Student: The target is a protein from Eggerthellaceae annotated as a predicted transcriptional regulator.

Target sequence: MDIRKALGLRIKELREERDLPQRAFAEASGLDRSYLAAIENGQINVGIKTVERIAAGFGISVEQLFKGI

Starting minibinder sequence: DNLPSKLEVIRAAERFKELLHAEDFAAAAGVLVKHSKALAMVEDKLFDELANDPNLSPRAKEVAEGFKKMFFTPDQ

A model of the two together, with the target as the first chain:
Amino acid sequence: MDIRKALGLRIKELREERDLPQRAFAEASGLDRSYLAAIENGQINVGIKTVERIAAGFGISVEQLFKGI
Amino acid sequence: DNLPSKLEVIRAAERFKELLHAEDFAAAAGVLVKHSKALAMVEDKLFDELANDPNLSPRAKEVAEGFKKMFFTPDQ
């Protein structure tokens, strides 16, 4: 399984569980909305800083972000 | 300075490998991100060793390769 696509799907699932629109979560995480969209669709590599920022945006650890991968 | 100690490099690499063998990929990601500078210092040796480890499952090898591509590829 492509880990980029798996991580993107995980991020989308976490966001949707919280009823967060993509734009709202991008703003809360300090990310551009189109960049977040590309991440969720597994279209780009997610660097370490961005992974930490997304995890912090959800209030979870990096380990928790990667749960089930 | 900002450079990881030799001890941190050894311990982080050992822990990352242990977690891949245990197939605890979430914890492995946590170690990798927490100790990314340390693991970057031994990146090639570490990931080559993992790719050639006869006792590492095919799934764990796939995940390790994915982590290398995601976190250590300069195409971002």

Tutor: All the structures and binding outcomes here are computed predictions, and none comes from an experiment.

Student: What does F71Y, in the binder's third helix, do?

Tutor: Predicted affinity rises, and this variant becomes the incumbent. F71 lies against the target's G47, I48, V51 and F66, whereas Y71 keeps only I48, and the pose shifts. Binder M70 trades the target's I3 and R4 for I48 and V51, binder T73 settles against target N45, and binder K69 loses its backbone hydrogen bond to N45. The added hydroxyl may suit that greasy patch poorly, so the gain plausibly comes from the rearrangement.

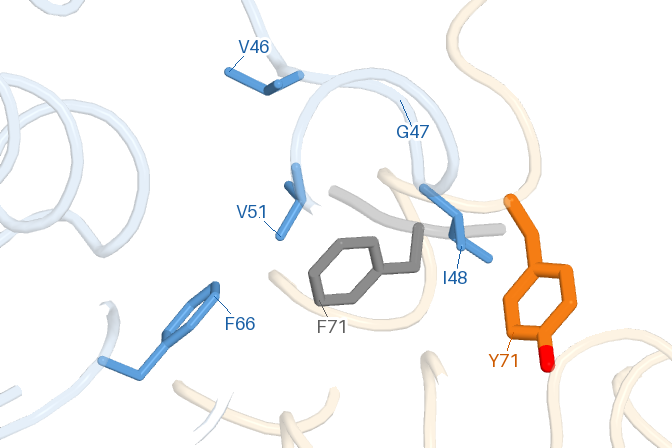
F71Y, with the old side chain in gray, the new one in orange, and target residues V46, G47, I48, V51 and F66 in blue. Throughout, dashed lines are the polar contacts of just the one model drawn; the text counts only contacts that most of the models share.

Student: And Q76Y, at the tip of the binder's tail?

Tutor: It is predicted to impair binding. In the shifted pose, Q76 rests on the target's L31, D32 and Y35 and hydrogen-bonds to the D32 backbone. Tyrosine keeps only Y35 of these, and a new hydrogen bond from its backbone to target R53 apparently fails to compensate.

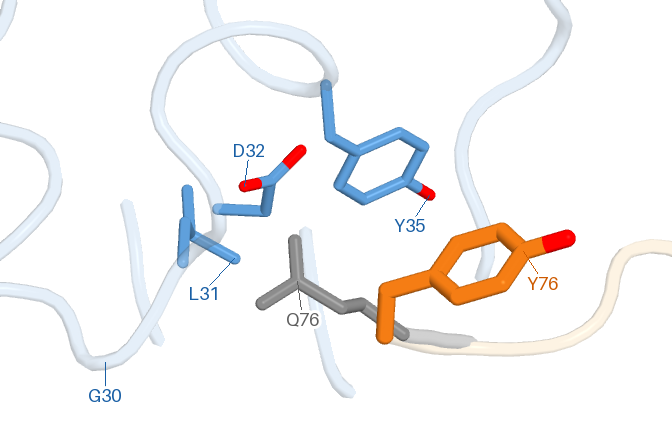
Q76Y beside target residues G30, L31, D32 and Y35.

Student: What about T73G, earlier in that tail?

Tutor: Predicted affinity falls sharply. Threonine fits along the target loop of N45, V46 and G47, while glycine makes no lasting contact. Binder M70 gains target F66, but it and binder S36 lose I48, and binder D75 loses a hydrogen bond to the target's K49 backbone. A flexible glycine probably loosens the whole tail.

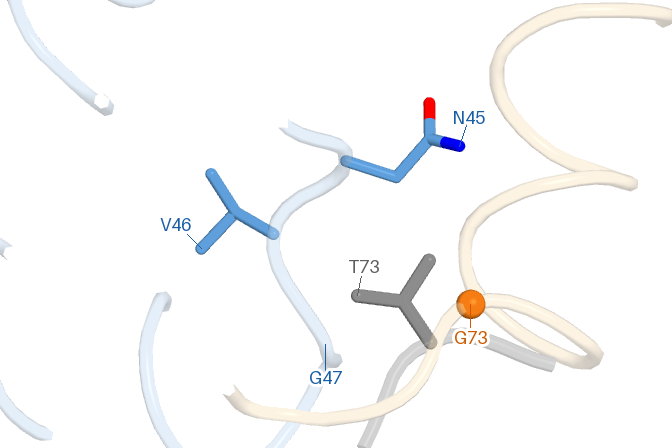
T73G beside target residues N45, V46 and G47.

Student: How does P74S, next door, fare?

Tutor: It brings a large predicted loss. Proline only grazes target Y35, and serine holds no contact, so direct packing explains little. Binder M70, however, gives up the target's I48 and V51 for F66, and binder D75 leaves target G47. Proline's restricted backbone may be what keeps these neighbors in position.

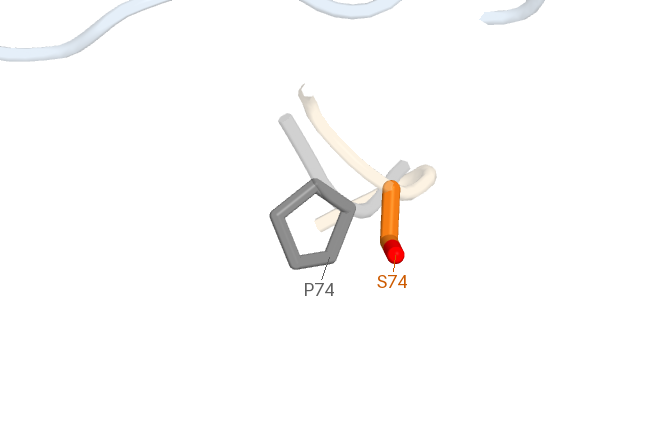
P74S, with no target residue near enough to draw.

Student: What happens with T73N?

Tutor: Predicted affinity is lower than the incumbent's. Asparagine merely brushes target N45, where threonine covers N45 through G47, and binder D75 loses its hold on the target's G47 and K49. Both side chains are small and polar, which suggests that threonine's branched shape and methyl group matter.

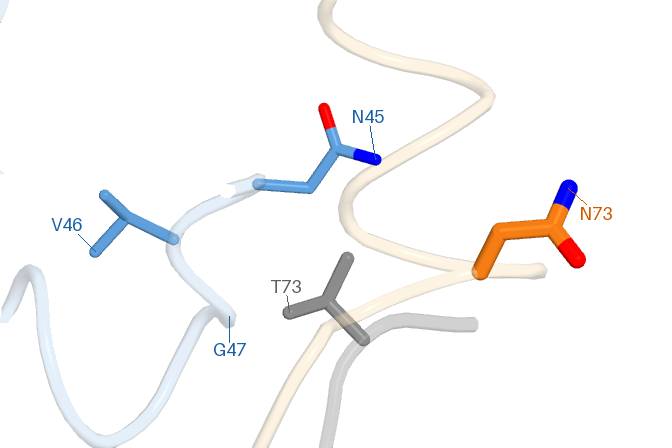
T73N with the target's N45, V46 and G47.

Student: And Q76I, back at the tip?

Tutor: Predicted affinity falls. Isoleucine keeps target Y35 but drops L31 and D32, although binder D75 gains a hydrogen bond to the target's I48 backbone. Both replacements of Q76 lose the bond to D32, so glutamine's amide seems useful in this incumbent.

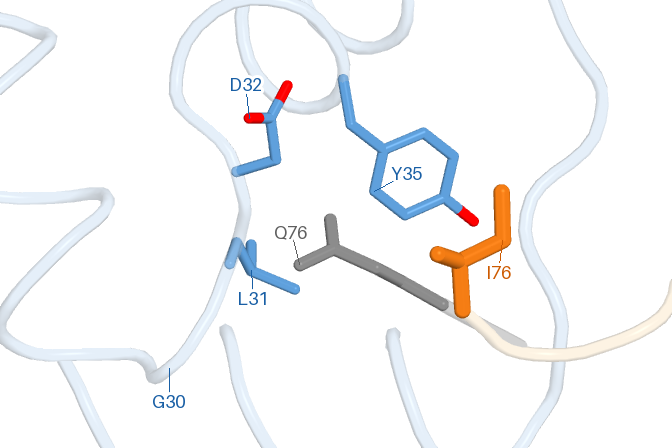
Q76I with the target's G30, L31, D32 and Y35.

Student: What does K69I do in the binder's third helix?

Tutor: It is predicted to improve binding, and the incumbent is now F71Y+K69I. Both side chains lean on target N45, so the contact changes lie elsewhere: binder M70 adds the target's G47 and F66, while binder Q76 lets go of L31 and D32. Seating methionine more fully in the hydrophobic patch may outweigh what the tail gives up.

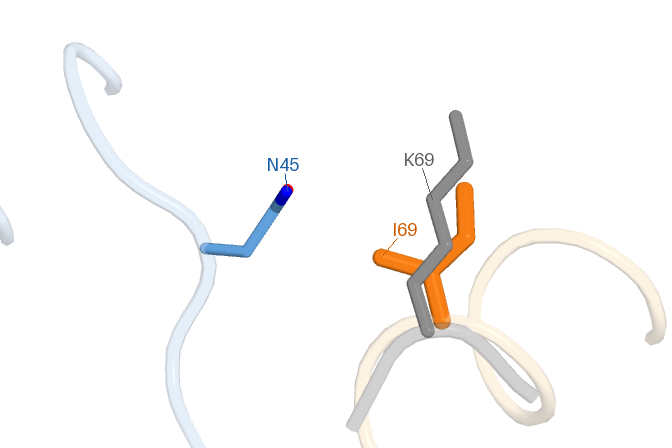
K69I beside target residue N45.

Student: How about V63K, in the same helix?

Tutor: Predicted affinity is about the same, so the incumbent stays. Valine has a glancing contact with target I3, whereas lysine hydrogen-bonds to the backbone of the target's last residue, I69. A bond at a chain end probably competes with water and adds little.

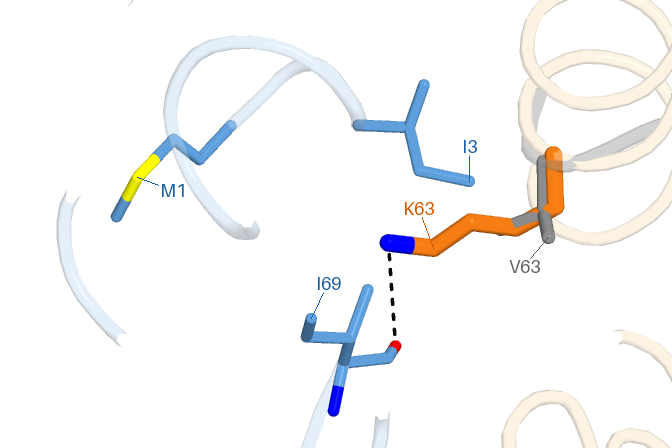
V63K with target residues M1, I3 and I69.

Student: And E43A, in the binder's second helix?

Tutor: Predicted affinity is higher, making F71Y+K69I+E43A the incumbent. Neither glutamate nor alanine keeps a contact with the target, so the contacts don't explain the gain. Alanine's preference for helices is one possible contribution.

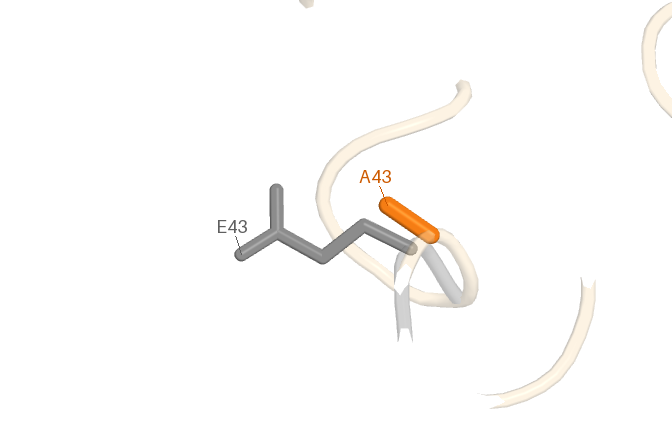
E43A, with no target residue close enough to show.

Student: What comes of A29E, also in the second helix?

Tutor: A large predicted loss. Alanine sits against target F66, and with glutamate the binder cannot be placed reliably on the target. A longer, charged side chain probably fits badly against that aromatic ring, though there are no dependable new contacts to confirm it.

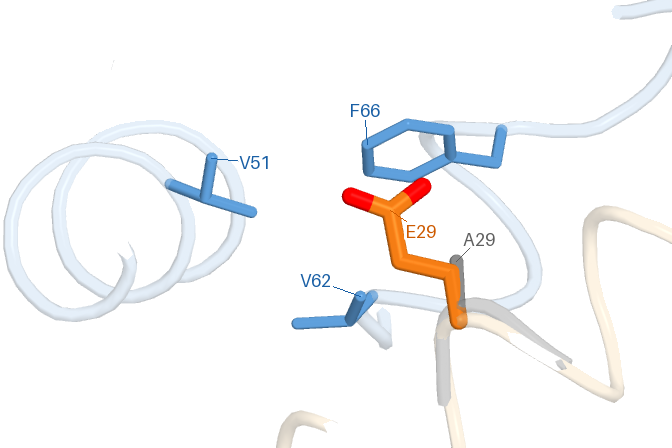
A29E overlaid on the incumbent's pose, with target residues V51, V62 and F66.

Student: What about L32F, a turn along that helix?

Tutor: Predicted affinity falls steeply. Leucine and phenylalanine both contact target I48, but binder F67 loses its contact with target F66. The bulkier, rigid ring may disturb the packing nearby, even though it is just as suitable in its hydrophobic character.

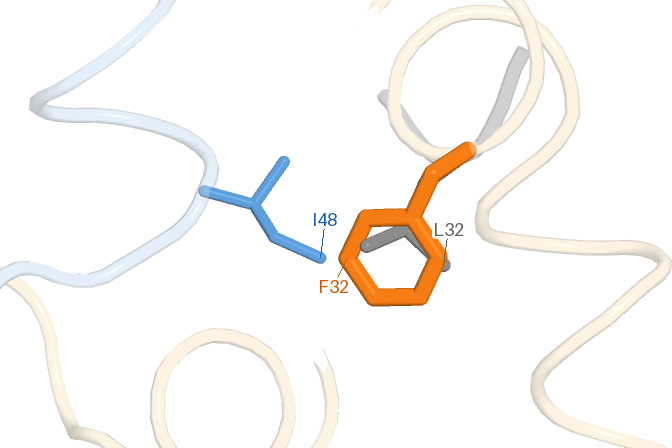
L32F beside target residue I48.

Student: How does D75P in the tail compare?

Tutor: Predicted affinity hardly moves, and the mutation is not kept. Aspartate lies against the target's G47 and K49 and hydrogen-bonds to the backbones of K49 and T50 and to the T50 side chain. Proline only skims K49. Aspartate generally suits the start of a helix, as here on the target, so the contacts don't explain the tie. Proline's rigidity might offset the lost bonds.

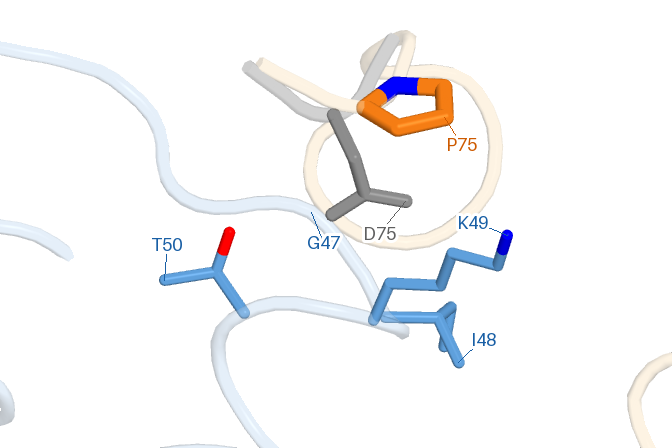
D75P with target residues G47, I48, K49 and T50.

Student: And A29K, with a positive charge at that position?

Tutor: It is predicted to impair binding severely. In place of alanine's fit against target F66, there is again no trustworthy bound arrangement. Since both charges fare badly, the likely problem is size, burial of a charge of either sign, or both.

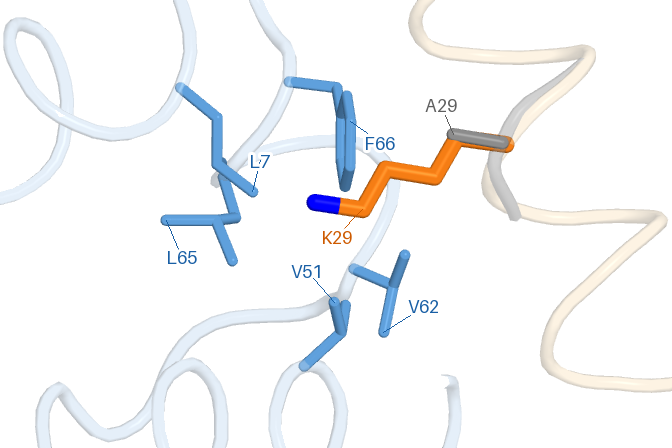
A29K overlaid on the incumbent's pose, with target residues L7, V51, V62, L65 and F66.

Student: What does F72Y do in the third helix?

Tutor: Predicted binding is essentially unchanged, so F72 stays. Neither ring has a persistent contact with the target. The same added hydroxyl that shifts the pose at binder position 71 seems to go unnoticed one residue along.

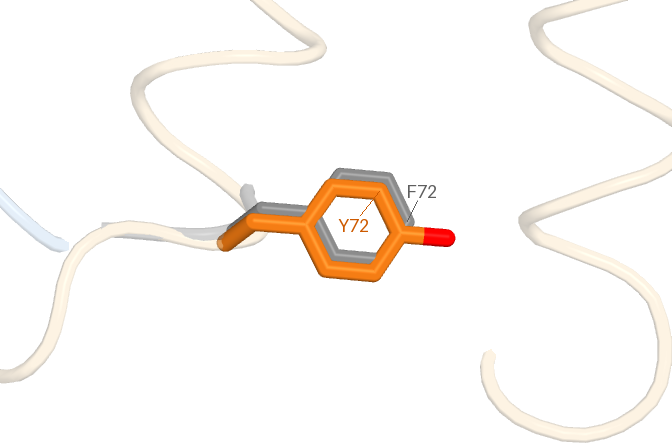
F72Y, with no target residue within drawing range.

Student: How about T73K in the tail?

Tutor: Predicted affinity is far lower. Lysine makes a backbone hydrogen bond to target N45 but loses threonine's packing along that loop. Binder D75 also moves from the target's G47 and K49 to Y35 and N45. Every replacement of T73 disturbs D75, but since D75P is tolerated, the loss of threonine's own fit is the likelier shared cause.

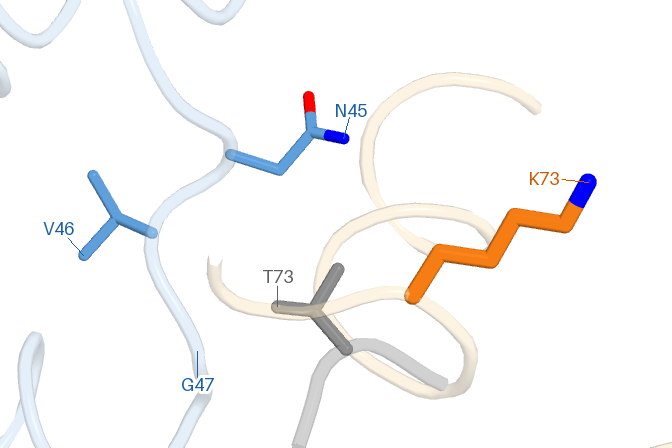
T73K next to target residues N45, V46 and G47.

Student: And I10V, in the binder's first helix?

Tutor: There is no clear predicted gain or loss, and the incumbent stands. Neither residue engages the target, and trimming one carbon there appears harmless.

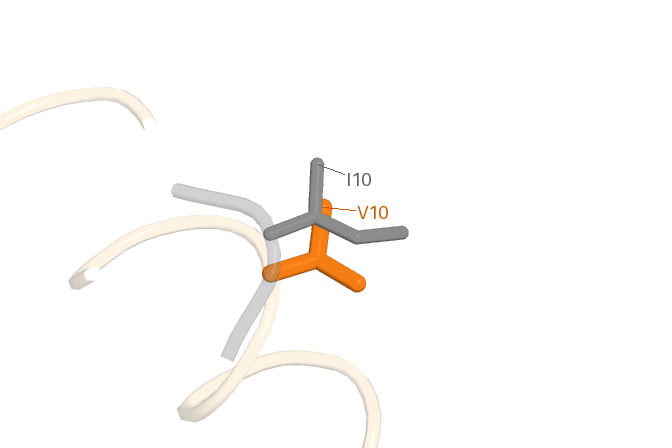
I10V, with no target residue near enough to appear.

Student: What happens with F25Y, in the second helix?

Tutor: Predicted affinity stays level, so F25 remains. Either ring rests on target I69, suggesting that this site has room for a hydroxyl. Binder D75 picks up a hydrogen bond to the target's I48 backbone, without evident benefit.

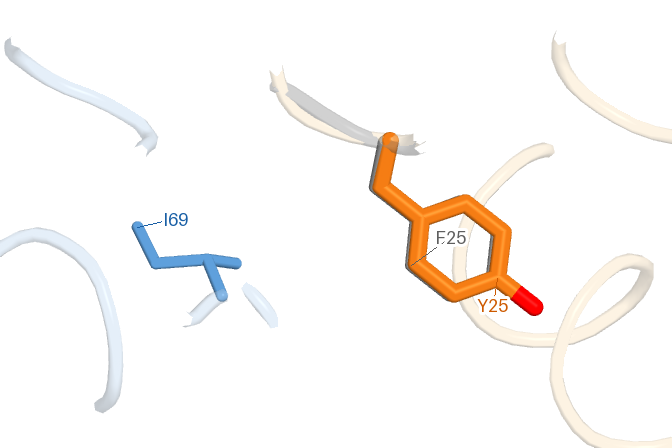
F25Y beside target residue I69.

Student: And R59S, in the third helix?

Tutor: It leaves predicted affinity much as it is and is not carried forward. Arginine hydrogen-bonds to the backbone of target M1, while serine has no stable contact. As with V63K, a bond to an end of the target chain seems to count for little.

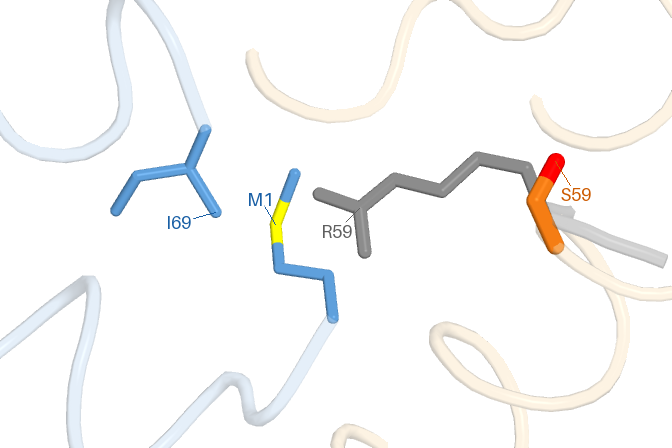
R59S with target residues M1 and I69.

Student: Which design is best overall?

Tutor: The incumbent, F71Y+K69I+E43A. Its predicted affinity is far higher than the starting design's, and its interface is modelled with confidence.

Final sequence: DNLPSKLEVIRAAERFKELLHAEDFAAAAGVLVKHSKALAMVADKLFDELANDPNLSPRAKEVAEGFKIMYFTPDQ

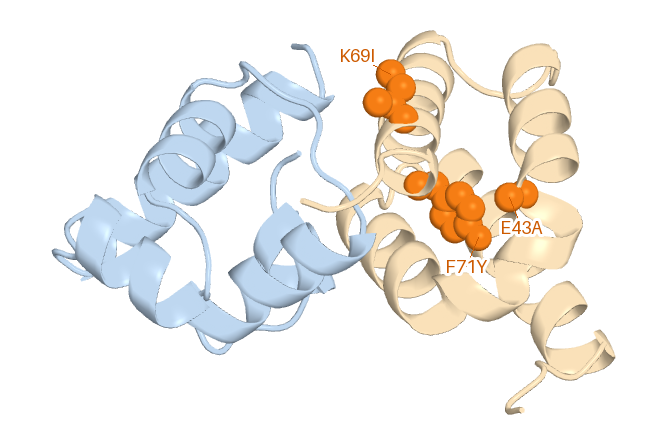
The whole final complex, with the target in pale blue, the binder in pale orange, and the side chains changed by F71Y+K69I+E43A as orange spheres.

Student: So what does this target want from a binder?

Tutor: The predictions favor closely fitted, mostly nonpolar side chains over the target's I48, V51 and F66. From the binder's second helix, that means a small alanine at 29 and leucine rather than phenylalanine at 32. From the third, it means tyrosine at 71 and isoleucine at 69, both of which appear to help M70 settle onto that patch. Binder A26, V33, F67 and M70 all pack in this region, though no mutation tests them directly. Away from the interface, alanine is favored over glutamate at 43, for unclear reasons.

In the binder's tail, the predictions favor threonine at 73, against the target loop from N45 to G47, and proline at 74, probably for its stiffness. Glutamine is preferred to tyrosine or isoleucine at 76, although those comparisons precede K69I, which reduces its contacts. The hydrogen bonds of binder R59 and D75 look dispensable, at least with serine and proline in their respective places. The changes to avoid are long, charged side chains at 29, an aromatic ring at 32, and replacements that give up the shape of T73 or the rigidity of P74.